# Fitting a minibinder to a patch of arginines and hydrophobic side chains

A surface that mixes charge with grease is awkward to bind. Charged groups give up water reluctantly and need well-placed partners, while hydrophobic groups need a close fit. This site, on a TIGR03618 family F420-dependent PPOX class oxidoreductase from Solirubrobacterales, had both: several arginines, a strand bearing valine and proline, and aromatic side chains nearby.

A script made replacements in an 83-residue helical minibinder, and each mutant was compared with the best design so far, called the working design. All structures, gains, losses and ties here were computed, not measured.

Target sequence: MATNPNPTLDDGVRALLEQPNLAFVSTLREDGSILTVPTWVDVDGDEVLLNTEERRRWLHNVRDRGHITITLADRENPYEYVSISGEVASEATEGAFEHGDRMAKKYLGQDRYPFHREGDVRVLLRIRPQRVQHVR

Starting binder: SVQALIKAFIQFLKDQGIDDGYEVVSMLHEMKAAFKISDSDYKEILEAVYKYWKKEGNEEAIKSLLEAMSKEERKDLYKSLSK

Modelled complex:
């Protein structure tokens, strides 16, 4: 952890997280290599929210090794981007389905998440930032 | 074009070492809006991933892909493969 931690998200960073910008999450595999995959993202106060599903590999990576980095560029200006490194503050299945519907509205313009599969267990992660980089 | 996206996506799978069909389907759902993936494009990408893993002889990846797909999606895939 840095000697000058950055636990808060300023308005500019929050705006990028609120807009339907595609994010990429990077997590550590057991052998130390990086797995990077696209994902949807949300924000609540100073926490980054990720809605995922129990079977996803990156979820298990972050459970096992703790670290996650979330990176996104502005859809309209790819020179503006945010990178947030942090750790999981909480996991919940309660309310995860309803949050998934909010994400479907944000990213797809639909009131309901349309891609549920039989047996899905939605997981809502709240990420506490430790390092925030905003390039503008 | 969908063909350019297919090439890039398969290269991404190779580079990331992703051989799990559940991951493929999940990623495509999350990419849908950003890459403007139509239902037709989605079917083409799934077929290309299937053929890629078949050429590689990766039967476990193929099994996971089929399991991650809906019944309707599997029907569409089999129909497409029969052409």
């Amino acid at each position: 952890m840095a000697t000058n931690p950055n636990p808060t998200l300023d308005d500019g960073v929050r705006a990028l997280l609120e807009q339907p910008n595609l994010a990429f999450v990077s997590t550590l595999r057991e052998d130390g290599s990086i797995l990077t995959v696209p994902t949807w993202v949300d924000v609540d106060g100073d926490e980054v929210l990720l809605n995922t599903e129990e079977r996803r590999r990156w979820l298990h990576n972050v459970r096992d090794r703790g670290h996650i980095t979330i990176t996104l560029a502005d859809r309209e200006n790819p020179y503006e981007y945010v990178s947030i490194s942090g750790e999981v503050a909480s996991e919940a299945t309660e309310g995860a389905f309803e949050h998934g519907d909010r994400m479907a509205k944000k990213y797809l313009g639909q009131d309901r998440y349309p891609f549920h599969r039989e047996g899905d267990v939605r997981v809502l992660l709240r990420i506490r930032p430790q390092r925030v980089q905003h390039v503008r | 074009s969908v063909q350019a996206l297919i090439k890039a996506f398969i290269q991404f799978l190779k580079d990331q070492g992703i051989d799990d069909g559940y991951e493929v389907v999940s990623m495509l759902h999350e990419m849908k809006a950003a890459f403007k993936i139509s239902d037709s494009d989605y079917k083409e990408i799934l077929e290309a991933v299937y053929k890629y893993w078949k050429k590689e002889g990766n039967e476990e990846a193929i099994k996971s892909l089929l399991e991650a797909m809906s019944k309707e999606e599997r029907k569409d895939l089999y129909k497409s493969l029969s052409k």

The binder's second helix ran across the site and supplied most of the contacts, with help from the first helix and the connecting loop.

## Y22->T + F35->L

Binder Y22 hydrogen-bonded to target E53 and lay against R55, R56 and R117, while binder F35 grazed target L22. The prediction for this pair was that binding went down.

T22 only brushed R117, and L35 had no steady contact. Threonine probably could not span the space the tyrosine ring had filled, though the two replacements were not separated. The starting binder remained the working design.

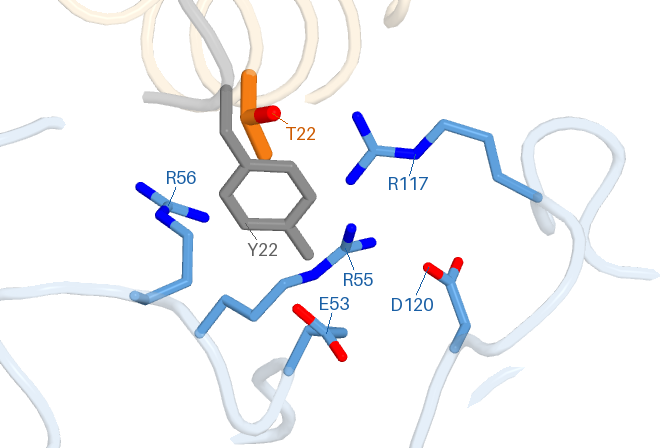
Y22->T near target E53, R55, R56 and R117, with the old side chain gray, the new one orange and target residues blue. Dashes in these pictures mark polar contacts in a single prediction; the description keeps to bonds found in a majority of the models.

## K32->R + F35->L

Binder K32 rested on target F115, and F35 again began at the edge of target L22. With both replacements installed, the binder was predicted to be about equivalent.

R32 made only glancing contact with F115, and L35 lost touch with the target. Neither lysine nor phenylalanine seemed essential at these positions, but the mutant offered no advantage and was dropped.

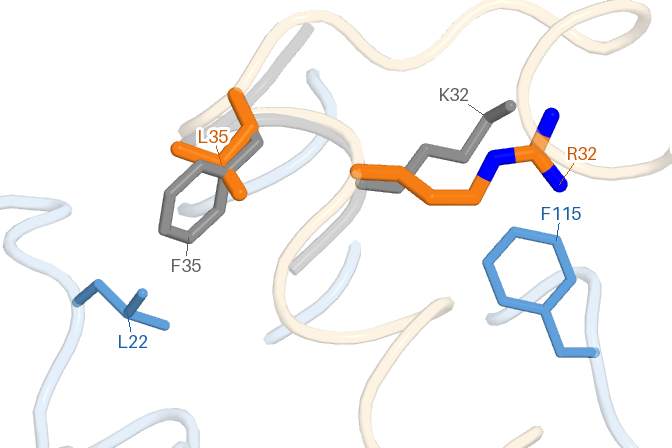
K32->R + F35->L with target F115 and L22.

## A33->V + F35->L

Binder A33 lightly touched target Y107 and L108, as F35 did target L22. After this pair, the modelled affinity was lower.

V33 pressed against L108, and L35 again found no partner. Since F35->L had been tolerated in the previous pair, suspicion fell on valine, whose branching close to the backbone suits a helix less well than alanine does. The mutant was set aside.

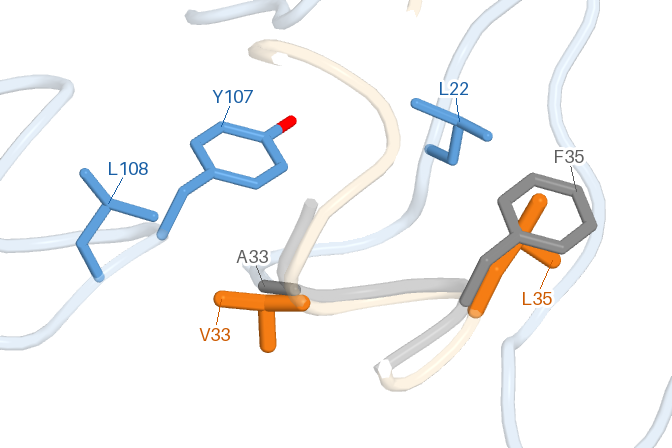
A33->V + F35->L with target Y107, L108 and L22.

## F35->I

Here only binder F35, with its faint contact to target L22, changed. Relative to the working design, the predicted interaction was weaker.

I35 had no lasting contact, although binder A33 settled against target Y107 and L108. Leucine had lost the same L22 contact in a neutral mutant, so the contacts did not explain this result. Isoleucine may have fitted the helix less comfortably, and F35 stayed.

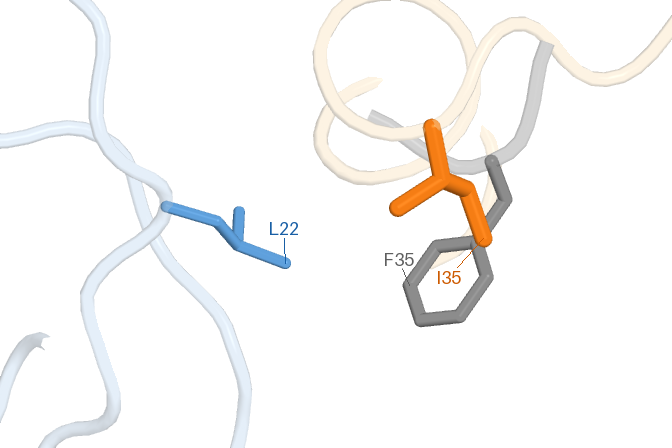
F35->I beside target L22.

## Y22->D + E23->K

Binder Y22 lay among target E53, R55, R56 and R117. Its neighbor E23 formed a salt bridge with target R56 and a hydrogen bond to the R57 backbone. This mutant was predicted to lose a great deal of affinity.

It could not be placed reliably on the target, so its contacts were unknown. Plausibly, removing the ring while turning a positive charge toward arginines undermined this end of the helix. Neither replacement was kept.

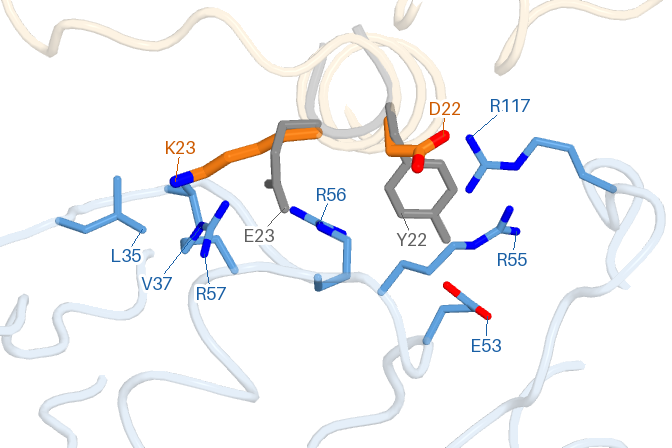
Y22->D + E23->K laid onto the earlier design's pose, near target E53, R55, R56, R57 and R117.

## H29->F

Binder H29 sat against target F115. For H29->F, the predicted outcome was essentially no change in affinity.

F29 covered target P114 as well as F115, and binder V25 also reached F115. However, binder I18 left target L35, and Y22 lost its hold on target E53 and R56. Gains and losses apparently cancelled, and the working design stood.

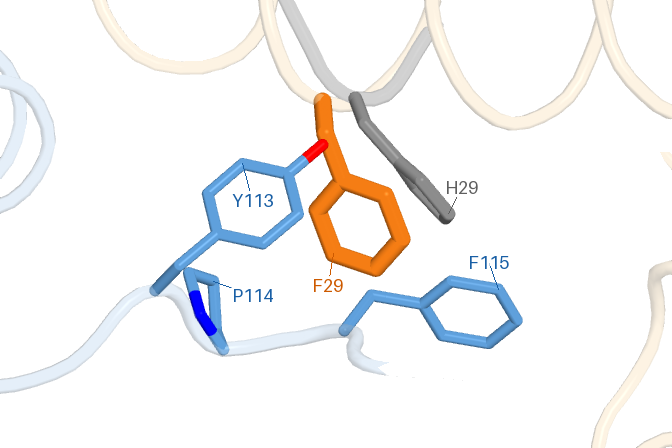
H29->F with target Y113, P114 and F115.

## E23->D + M27->L

Binder E23 engaged both the R56 side chain and the R57 backbone of the target, while M27 lay over target V37 and P38. The computed call was that binding fell.

L27 retained both contacts, and the first helix even gained some. D23 kept the salt bridge but no longer nestled against R56 or bonded to the R57 backbone. That suggested glutamate's reach mattered as well as its charge, although leucine could have contributed. Both were discarded.

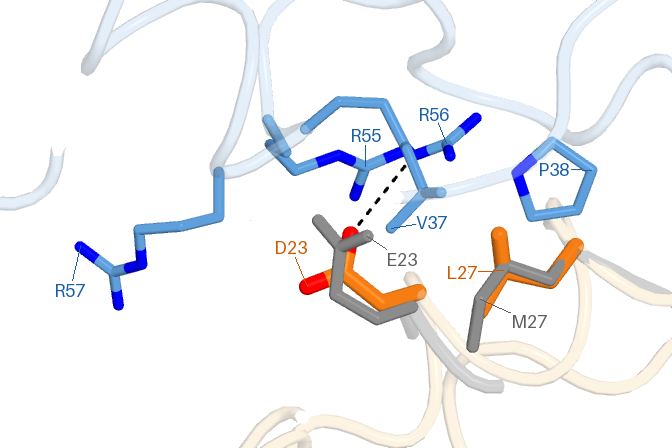
E23->D + M27->L with target V37, P38, R56 and R57.

## S26->G + H29->D

Binder S26 contacted target R56, and H29 contacted target F115. With these two replacements in place, the models indicated a superior binder.

G26 hardly reached R56, while D29 stayed on F115 and added a salt bridge to target R117. Binder Y42 and S70 also engaged R117, though Y22 lost its E53 and R56 contacts and A34 left target L22. Gathering partners around R117 was a likely benefit, but glycine's share could not be separated. This became the working design.

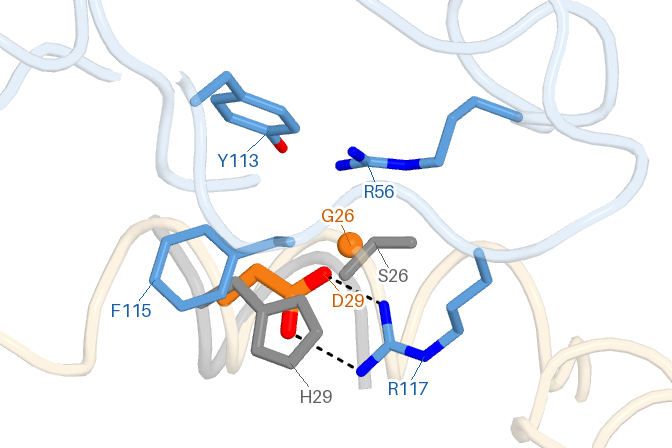
S26->G + H29->D with target R56, F115 and R117.

## E30->S

Binder E30 touched target T39 and W40, hydrogen-bonded to T39, made a backbone hydrogen bond with W40 and paired with R56. After E30->S, the predicted affinity was higher.

S30 kept the T39 contact and the W40 backbone bond but gave up the rest, including the salt bridge. Binder E23 shifted from target V37 toward R57. Perhaps crowding a large carboxylate into this spot had cost more than its bonds repaid. S30 was carried forward.

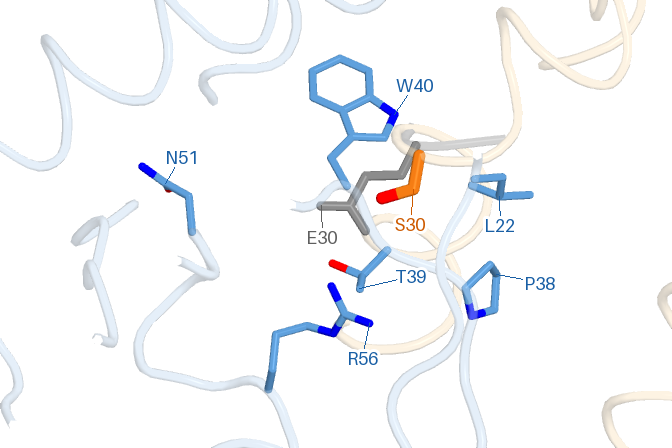
E30->S with target P38, T39, W40 and R56.

## G17->D

Binder G17, in the loop after the first helix, skimmed target R29. Against the working design, the modelled interaction was neither stronger nor weaker.

D17 made a backbone hydrogen bond with R29 but no salt bridge. Meanwhile Y22 traded a hydrogen bond with target R55 for a backbone one with R56, and E23 lost its R56 salt bridge. The changes seemed to balance, so glycine remained.

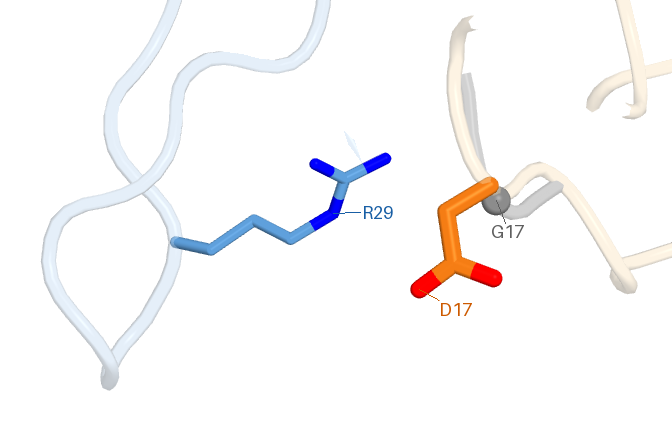
G17->D beside target R29.

## A68->D + E73->V

Binder A68, in the fourth helix, just reached target R117, and E73, in the fifth, formed a salt bridge with it. This mutant was expected to lose affinity heavily.

D68 paired with target R55 and R56 but also came close to the acidic E53 and D120. V73 lost R117, and binder E23 lost R56. Charge repulsion and the broken salt bridges probably outweighed the new ones. The pair was rejected.

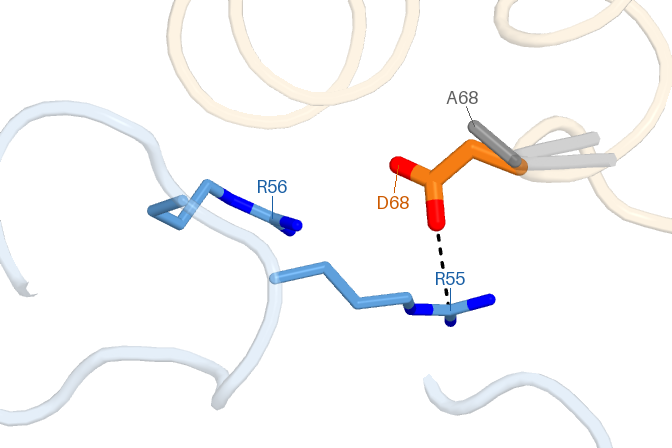
A68->D with target R55 and R56.

## E47->K

Binder E47, in the third helix, had no steady contact with the target. The predicted outcome of reversing its charge was no real change in affinity.

K47 made no contact either, and was presumably too distant for its charge to matter. The working design kept E47.

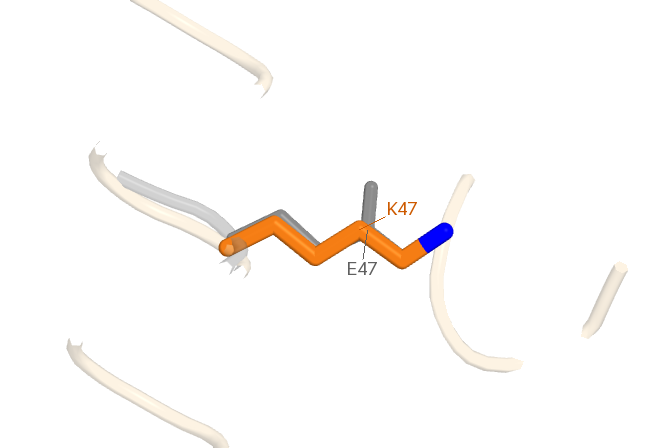
E47->K, with no target residue close enough to be drawn.

## M27->A + K32->V

Binder M27 covered target V37 and P38, and K32 leaned on target F115. The prediction here was that binding went up.

A27 touched only P38, and V32 stayed on F115. In the first helix, F12 gained contact with target V37 and P38, and Q16 with T36. Alanine may have let that helix approach the strand, while valine offered F115 an uncharged neighbor. Neither was isolated, and both joined the working design.

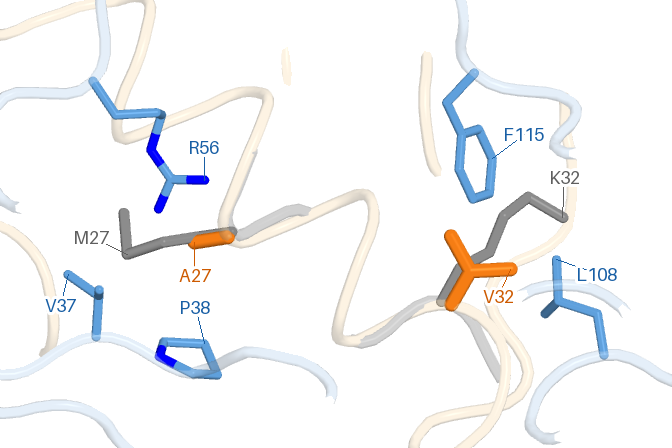
M27->A + K32->V with target V37, P38 and F115.

## D29->Y + E73->H

Binder D29 and E73 each formed a salt bridge with target R117, and D29 also touched F115. With both replaced, the binder was predicted to be far inferior.

Y29 spread across target W40, L108, Y113, P114 and F115, and H73 met F115. But both salt bridges vanished, along with the hydrogen bond from binder Y42 to R117. An aromatic ring at position 29 had been tolerated earlier, so stripping R117 of partners was the likelier cause. The mutant was dropped.

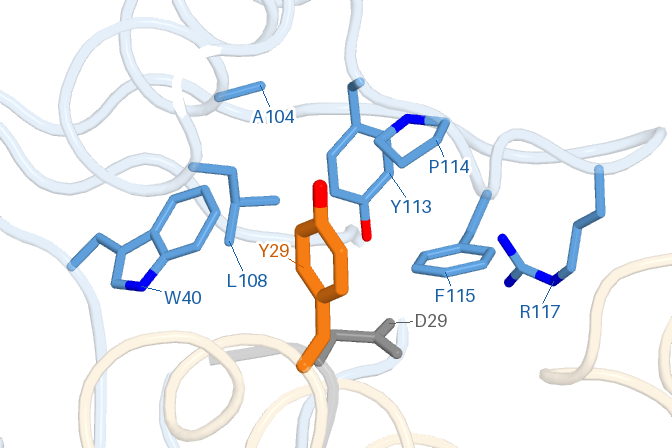
D29->Y with target W40, L108, Y113, P114, F115 and R117.

## A27->F

Binder A27 sat against target P38. After A27->F, the computed affinity was much lower.

F27 still touched P38 and binder M31 reached target L22, but F12 came away from target V37 and P38, and Q16 loosened from T36. The rigid ring seemed to act as a wedge, holding the first helix off the strand. Alanine stayed.

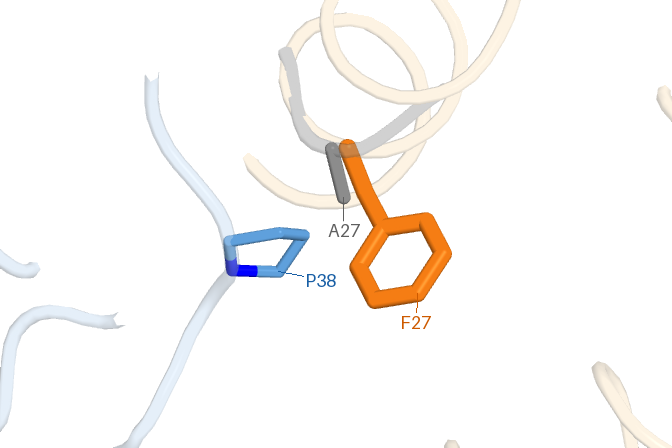
A27->F against target P38.

## Y22->S + V32->L

Binder Y22 now lay against target R55, hydrogen-bonding to it and making a backbone bond with R56, while V32 touched target F115. Relative to the working design, this pair made the predicted interaction weaker.

S22 still contacted R55 and bonded to R56, and L32 stayed on F115. However, the salt bridges from binder D20 to target R57 and from E23 to R56 disappeared. Tyrosine may have helped organize these arginines, though leucine's part was unresolved. Neither replacement was adopted.

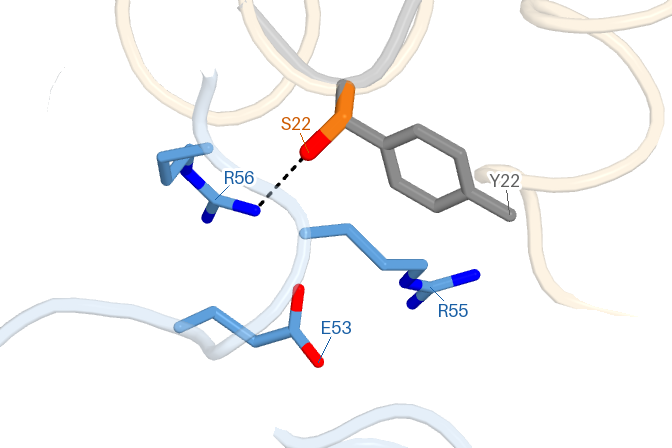
Y22->S with target E53, R55 and R56.

## The final design

The best design carried S26->G + M27->A + H29->D + E30->S + K32->V. It was predicted to bind far better than the starting binder, with a confidently modelled interface.

Final binder: SVQALIKAFIQFLKDQGIDDGYEVVGALDSMVAAFKISDSDYKEILEAVYKYWKKEGNEEAIKSLLEAMSKEERKDLYKSLSK

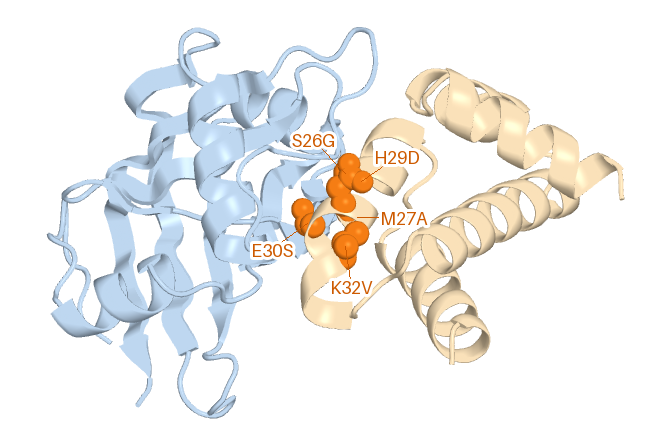
The final complex, with the target pale blue, the binder pale orange and side chains that differ from the start as orange spheres.

## What this target wants

The predictions favored well-placed acids facing the target's arginines: binder D29 and E73 at R117, supported by Y42, and binder D20 and E23 at R57 and R56. They also favored tyrosine at binder position 22, beside target R55. Every mutant that replaced Y22, E23 or E73 was predicted to bind worse, though each carried a second replacement.

In the middle of the second helix, the models preferred small side chains: G26, A27 and S30. Around them, binder F12 and M31 covered target P38, Q16 hydrogen-bonded to T36, I18 rested on L35, and V32 offered target F115 a compact hydrophobic partner.

The predictions argued against an aromatic ring at binder position 27 and isoleucine at 35. More tentatively, they disfavored valine at 33, a positive or shortened side chain at 23, and an acid at 68 near target E53 and D120.